The target is an ArnR1-like winged helix-turn-helix domain-containing protein from unclassified Candidatus Bathyarchaeota.

Target sequence: MPSMIRRDRHDIIIDILRKAASGTRKTRMMSDVGLSYTQAKQYLDVLLNNGLLETIEKRRLRTTKKGLEFLEKCSECFLFSWEKQRRKAASK

Starting antibody Fv, numbered sequentially along its heavy (H:) and light (L:) chains: VH: EVKLEESGAELVRPGASVTLSCAASGYTFTDYAIHWVKQPPVGGLEWIGTLFPEKGLTAYNQNFKGRATLTADKSSSTAYMELRSLTSEDSAVYYCTRGVIPGSSSSSEDDRDYWGQGTSVTVSS VL: DIQMTQSPSSLSASLGGKVTITCQSSQDIAVFIGWYQHKPGKGPRLLIHYARYLEPDIPSRFSGSGSGRDYSFSISNLEPEDTATYYCLQRNSAPLTFGAGTKLELK

Predicted starting complex, target first:
Amino acid sequence: MPSMIRRDRHDIIIDILRKAASGTRKTRMMSDVGLSYTQAKQYLDVLLNNGLLETIEKRRLRTTKKGLEFLEKCSECFLFSWEKQRRKAASK
Amino acid sequence: EVKLEESGAELVRPGASVTLSCAASGYTFTDYAIHWVKQPPVGGLEWIGTLFPEKGLTAYNQNFKGRATLTADKSSSTAYMELRSLTSEDSAVYYCTRGVIPGSSSSSEDDRDYWGQGTSVTVSS
Amino acid sequence: DIQMTQSPSSLSASLGGKVTITCQSSQDIAVFIGWYQHKPGKGPRLLIHYARYLEPDIPSRFSGSGSGRDYSFSISNLEPEDTATYYCLQRNSAPLTFGAGTKLELK
């Protein structure tokens, strides 16, 4: 039986970092990622404190170079993206 | 220092196969991916495929699938590309280049892509 | 596949001038784009990483910007050694794809 697929903390962090890659407003990021105010505060505090995210304007967040490196080196994100392309190509 | 040294120029006949090598040094070979890129005499660069040396995983550009095979020898830190059923359209310079691997937590502060010098392949009639 | 539309295909410019090259991707690539310089007889050289970060030892007269699907690369204070072909490369997803290239010549 397929369990209901839930986004774990790793998936949420990756989604935040991708959506903030060029800069985004906090409220837009919360809407796009589907976070409550409490969840957003918790994730953003962790990401800001670890240097993966930065504030570039009073209300905008942007993924840092360190955060972009984290995204590129993320094994599940990278391998999942390559595997998805391979499966799509094979189904044609 | 990081270095990718490619094999020498090849002159081959149509229909033949060629195997190109890319010897890596100056870093831990299994911590990085190896990409292969084609530069035809006319036109732009084209990605052929990627090898992940630790487990031998590969991904290929559909244009080369079935004709290209990427392998590695971890003991010699060398990546290989075999290209089969050569035609004049395969005449090109072929590069290998280093890229980051997902999940690599290497503490290397130098994650730059380094490029080999290129291998010229000429397919003559 | 993500297509990279690079413009222009060629440029002719004067020493000390400035040129701008653009790449538009067919999908959002989240700044996962590099800009490369390629000279005959040498391997390509990465100049700009993640759309806007200069690689070590690359002069600050090279710059990059952009987001989403639209990216720009500029060279100011053009020098003779800048004669080369320039490429963008997206690394957001496989297959990795290059722009068609821009051949830059100095008068």

Every structure and binding effect described here is computed rather than measured.

The first variant combines H:F52->N and H:G103->L. H:F52 rests against target F78, and H:G103 grazes S75 (unprefixed residues are the target's). After these mutations, the binder is predicted to bind tighter. The pose shifts: H:L103 brushes E76, H:A59 meets L79, and H:N52, H:T50 and H:L57 gather around F80. This broader packing may explain the gain, and both mutations are kept.

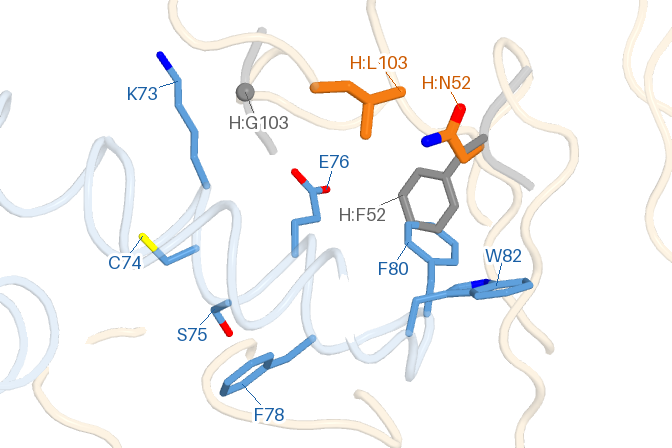
H:F52->N and H:G103->L near target S75, E76, F78 and F80, with old side chains gray, new ones orange and target residues blue. Each close-up shows one of several predicted models, with close polar atoms joined by dashes; the text follows the consensus of the predictions, so the two can differ.

Next come H:N52->T, H:P102->G and L:R91->W. The old residues touch F80, touch K73 and form a salt bridge with E72, respectively. With these in place, the binder is expected to bind far worse, so they are dropped. No reliable pose emerges, though tryptophan cannot replace the charge pair and glycine may slacken the loop.

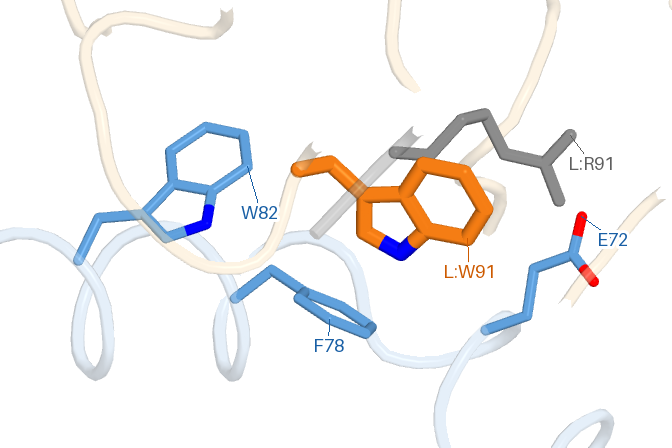
L:R91->W with target E72, F78 and W82.

L:R52->K and L:R91->T replace one arginine beside the like-charged R62 and another paired with E72. The modelled hold loosens, and neither is kept. L:K52 remains near R62, L:T91 makes no lasting contact, and L:F32 leaves L68. The variant probably gives up an attraction without relieving the repulsion.

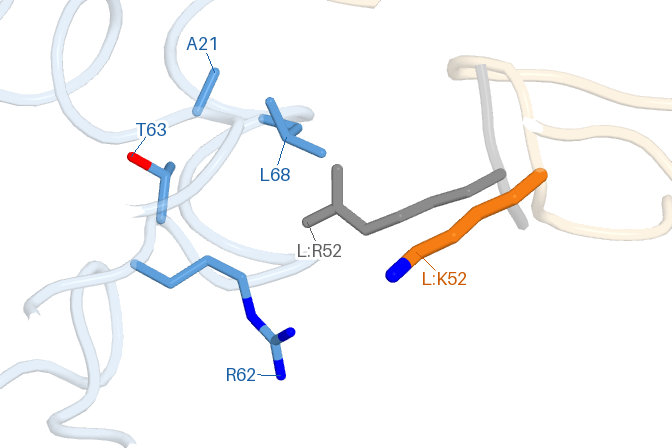
L:R52->K with target A21, R62 and L68.

H:L51->I alters a residue that skims F80, while L:Y50->H replaces a ring that lies against K65, L68, E69 and E72 and hydrogen-bonds to E72. Compared with the best design so far, this variant shows a large loss of predicted affinity and is discarded. Its placement is uncertain, but shrinking the well-connected tyrosine seems the likelier cause.

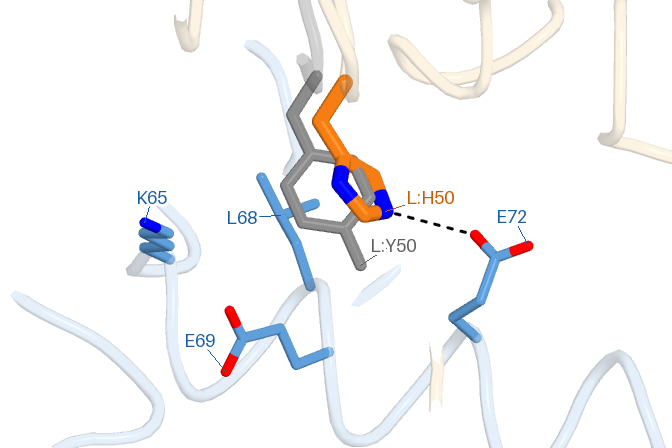
L:Y50->H with target K65, L68, E69 and E72.

H:N52->D and L:V31->M change the asparagine touching F80 and the valine nestled against A21 and L68. Together they yield a much looser binder in the prediction and are set aside. There is no dependable structure to explain this. A charge beside F80 or a longer side chain in the valine's space could each be costly.

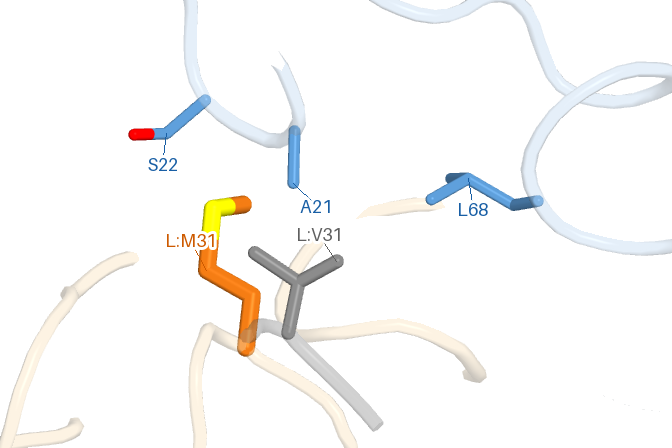
L:V31->M, laid onto the earlier design's pose, with target A21, S22 and L68.

H:L51->G removes a side chain that only skims F80, and H:D111->S removes a charge now paired with K65 but close to E69. After both, the binder is expected to bind about as before, and neither is adopted. H:G51 still skims F80, H:S111 has no stable partner, and H:E109 no longer sits near E69. Lost attraction and relieved repulsion may cancel.

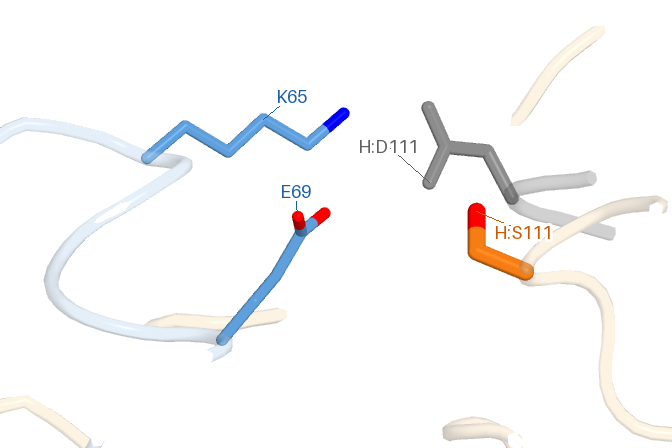
H:D111->S with target K65 and E69.

H:A59->M changes a contact with L79, L:Y50->H the ring spanning K65 to E72, and L:Y53->E a ring against K65. With all three, computed binding is far worse, and they are dropped. H:M59 still meets L79. L:H50 keeps L68 and the E72 hydrogen bond but loses K65 and E69, while L:E53 only grazes the target. Elsewhere, L:D28 gains a backbone hydrogen bond with R18, and L:H49 loses its bond to E72. Reduced aromatic packing is a plausible cause.

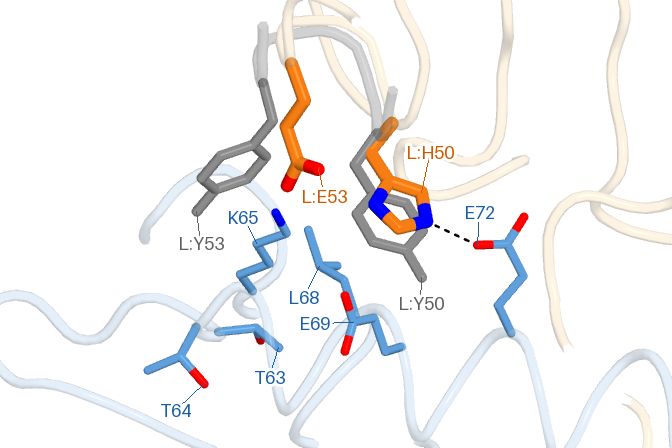
L:Y50->H and L:Y53->E with target K65, L68, E69 and E72.

H:N52->Y, H:I101->V and L:R91->K alter the asparagine on F80, the isoleucine against E69, E72 and K73, and the arginine paired with E72. The predicted hold tightens, and all three join the best design so far. H:V101 and L:K91 preserve their predecessors' contacts, while H:Y52 lies against E76 and F80 and hydrogen-bonds to E76. H:T50 leaves F80, and H:E109 parts from E69. Added contact and reduced repulsion may both help, but no mutation is isolated.

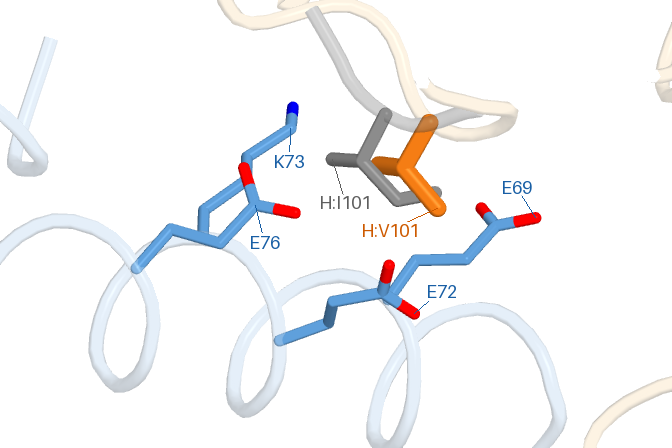
H:I101->V with target E69, E72, K73 and E76.

H:S104->I, L:D28->Y and L:Y53->S replace a serine without a stable partner, an aspartate grazing R18 and the tyrosine on K65. Against the best design so far, predicted affinity falls sharply, so none is kept. L:Y28 hydrogen-bonds to the R18 backbone, but neither H:I104 nor L:S53 engages the target. Losing the ring against the lysine's hydrocarbon stem may outweigh the new bond.

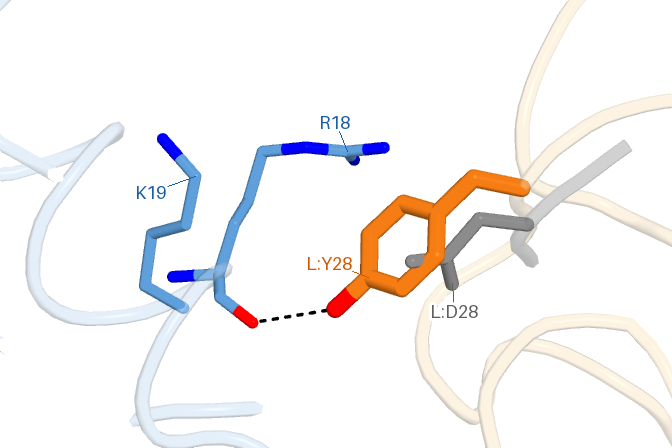
L:D28->Y with target R18 and K19.

H:L57->R changes a leucine on F80, and H:S104->T changes the same unpartnered serine. They yield a binder computed to be roughly equivalent and are not carried forward. The pose shifts, with H:R57 against L79 and H:T104 brushing K73. One packing contact seems to substitute for another.

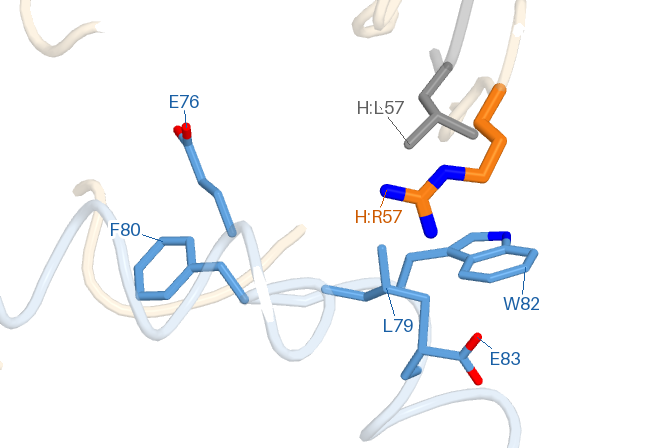
H:L57->R with target E76, L79 and F80.

H:L103->P, H:S106->N and L:F32->Y alter a leucine brushing K73 and E76, a serine with no lasting contact, and a ring against L68, L71 and E72. After these mutations, the binder is predicted to bind much more loosely, and they are rejected. L:Y32 keeps L68 and L71 and hydrogen-bonds to the L68 backbone, but loses E72. H:P103 grazes only K73, and H:N106 stays free. The hydroxyl may suit this greasy patch poorly, or proline may distort its loop.

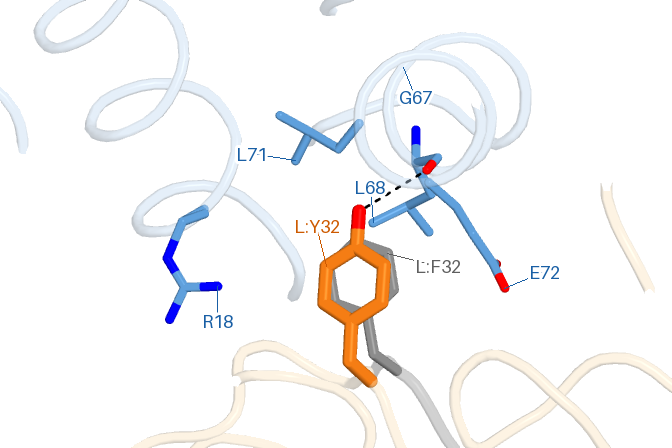
L:F32->Y with target L68, L71 and E72.

H:T50->V changes a residue now without a stable contact, alongside L:Y50->H at the ring covering K65, L68 and E69. With this pair, modelled binding is far worse, and both are dropped. H:V50 remains unengaged, while L:H50 keeps the E72 hydrogen bond but rests only against L68. Histidine has now accompanied three large losses, suggesting that the bond is insufficient without tyrosine's broader packing.

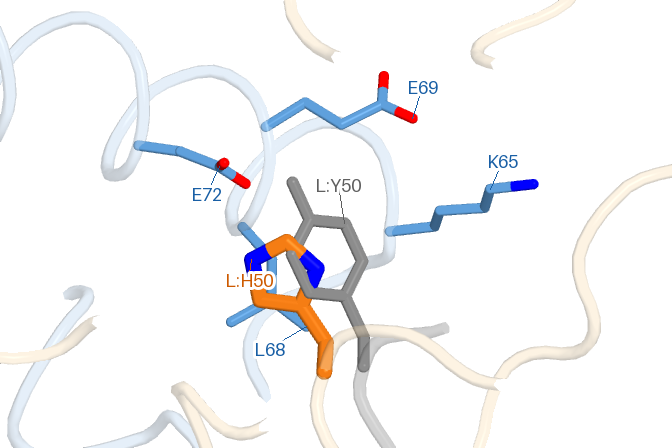
L:Y50->H beside target K65, L68, E69 and E72.

H:Y52->R and H:A59->F replace two residues touching F80, the tyrosine also bonding to E76. The expected hold stays about the same, and the best design so far stands. H:R52 merely brushes K73, S75 and E76, and H:F59 finds no steady partner. The contacts do not explain this tolerance, but H:Y52 appears replaceable.

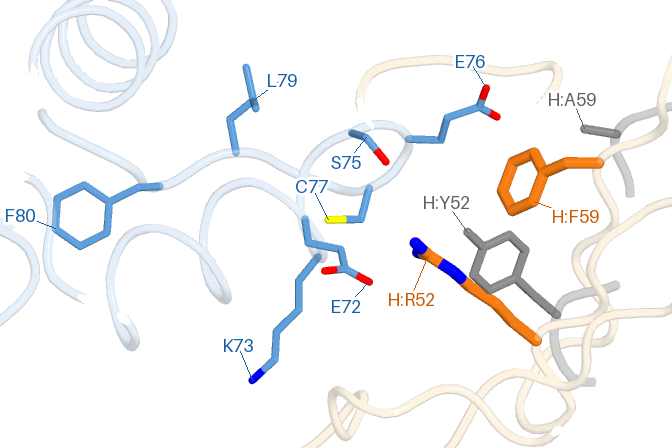
H:Y52->R and H:A59->F with target K73, S75, E76 and F80.

H:S105->D, L:A30->G and L:N92->F alter a serine grazing K73, an alanine lightly touching R18, A21 and L68, and an asparagine hydrogen-bonded to R18. Relative to the best design so far, the variant shows a large loss of computed affinity and is discarded. H:D105 gains a salt bridge with K73, but L:G30 only skims S22 and L:F92 disengages. Losing the polar link to R18 may cost more than the bridge returns.

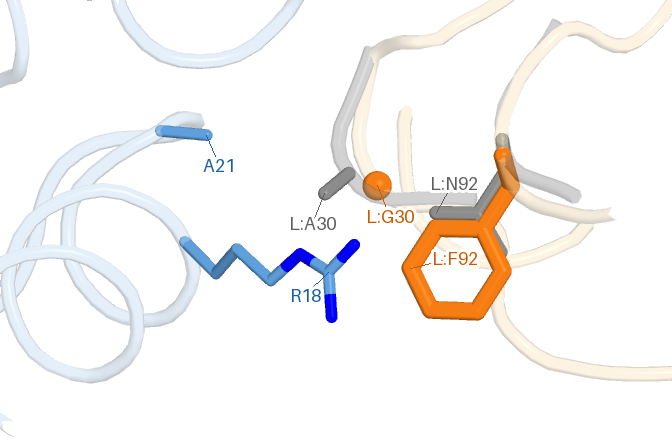
L:N92->F and L:A30->G with target R18 and A21.

H:Y52->I and L:Y50->R replace the tyrosines hydrogen-bonded to E76 and E72, respectively. They yield a far looser binder in the prediction and are not kept. No trustworthy pose is available. Arginine could in principle pair with the nearby glutamates, but it probably cannot reproduce the packing of L:Y50.

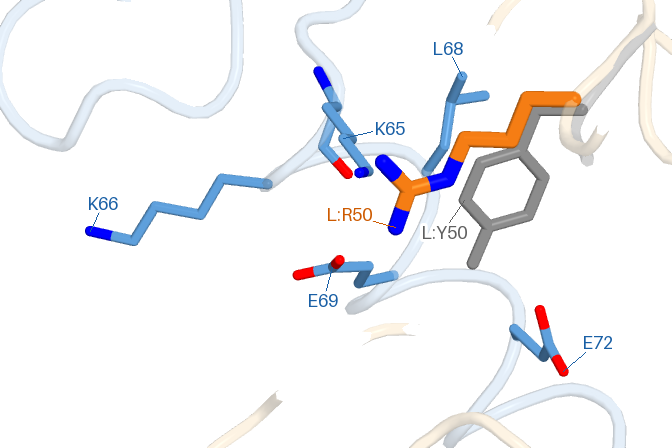
L:Y50->R, laid onto the earlier design's pose, with target K65, L68, E69 and E72.

H:A59->W and L:V31->L enlarge residues touching F80 and L68, respectively. After both, the binder is expected to bind more loosely, so they are dropped. H:W59 meets L79 and L:L31 reaches A21 as well as L68, but H:V101 loses E69. The extra bulk may disturb the fit elsewhere.

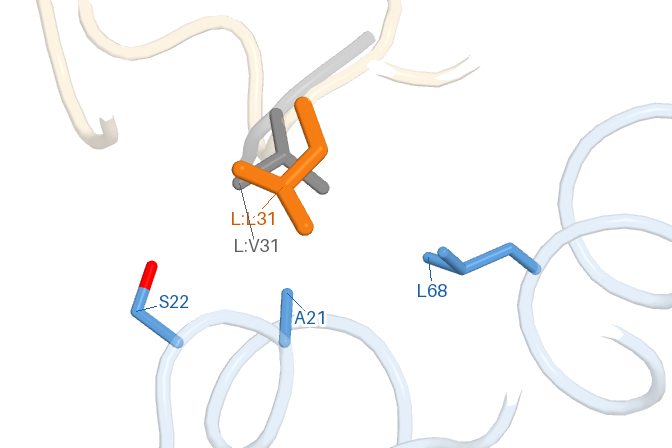
L:V31->L with target A21, S22 and L68.

H:V101->R and L:N92->W replace the valine against E69, E72 and K73 and the asparagine bonded to R18. With these in place, predicted binding is far worse, and neither is retained. H:R101 only grazes K73, and L:W92 leans on R18 without the hydrogen bond. Both sites seem better served by their compact residues.

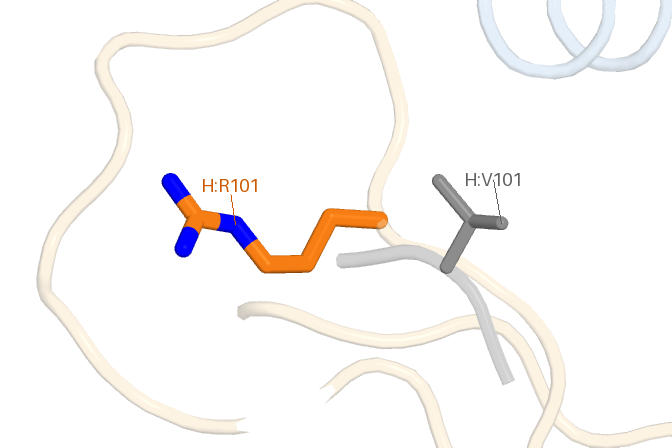
H:V101->R, with the old binder laid onto the new pose and no target residue near enough to draw.

H:D111->Y replaces the aspartate paired with K65 and close to E69, while L:H49->Q changes a framework residue brushing E72. With both present, the modelled hold tightens, and they are kept. H:Y111 lies against E69 and hydrogen-bonds to K73, and L:Q49 still only brushes E72. Since the earlier variant with serine at H:111 brought no gain, the ring's new contacts probably matter beyond charge removal, although neither mutation is tested alone.

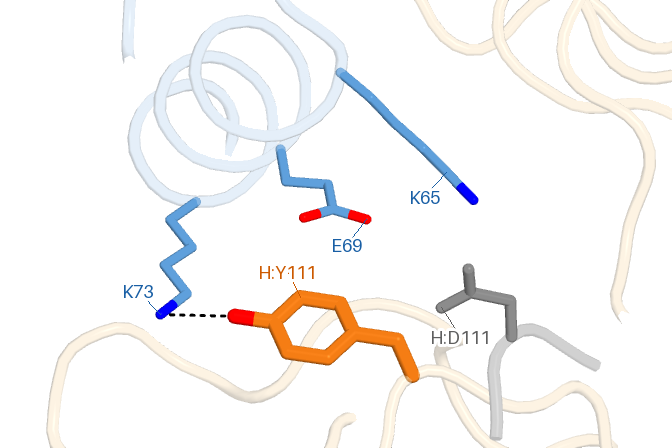
H:D111->Y with target K65, E69 and K73.

This variant is the best overall, carrying H:F52->Y, H:I101->V, H:G103->L, H:D111->Y, L:H49->Q and L:R91->K. It is predicted to bind far better than the start, with moderate confidence in the modelled interface.

Final design: VH: EVKLEESGAELVRPGASVTLSCAASGYTFTDYAIHWVKQPPVGGLEWIGTLYPEKGLTAYNQNFKGRATLTADKSSSTAYMELRSLTSEDSAVYYCTRGVVPLSSSSSEDYRDYWGQGTSVTVSS VL: DIQMTQSPSSLSASLGGKVTITCQSSQDIAVFIGWYQHKPGKGPRLLIQYARYLEPDIPSRFSGSGSGRDYSFSISNLEPEDTATYYCLQKNSAPLTFGAGTKLELK

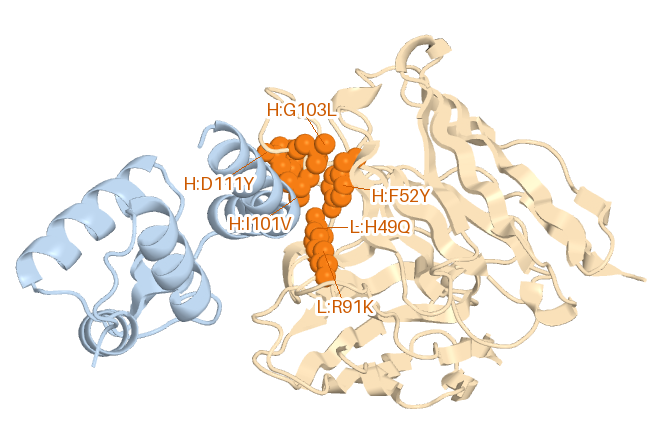
The whole final complex, with the target pale blue, the binder pale orange and side chains that differ from the start as orange spheres.

The predictions favor aromatic and compact nonpolar side chains along the target's helical face from K65 to K73. That means tyrosines at L:50, L:53 and H:111, phenylalanine at L:32 against L68 and L71, valine at L:31, and valine or isoleucine at H:101. Around this packing, they favor lysine or arginine at L:91 to pair with E72, and asparagine at L:92 to hydrogen-bond with R18. H:52 and H:57, facing E76 to F80, appear more tolerant.

The predictions argue against shrinking the light-chain tyrosines, removing the positive partner of E72, or adding bulk at L:31, L:92 or H:101. Because the mutations come in groups, these preferences remain inferences. Still, a new hydrogen bond or salt bridge repeatedly fails to rescue predicted binding when established contacts are lost.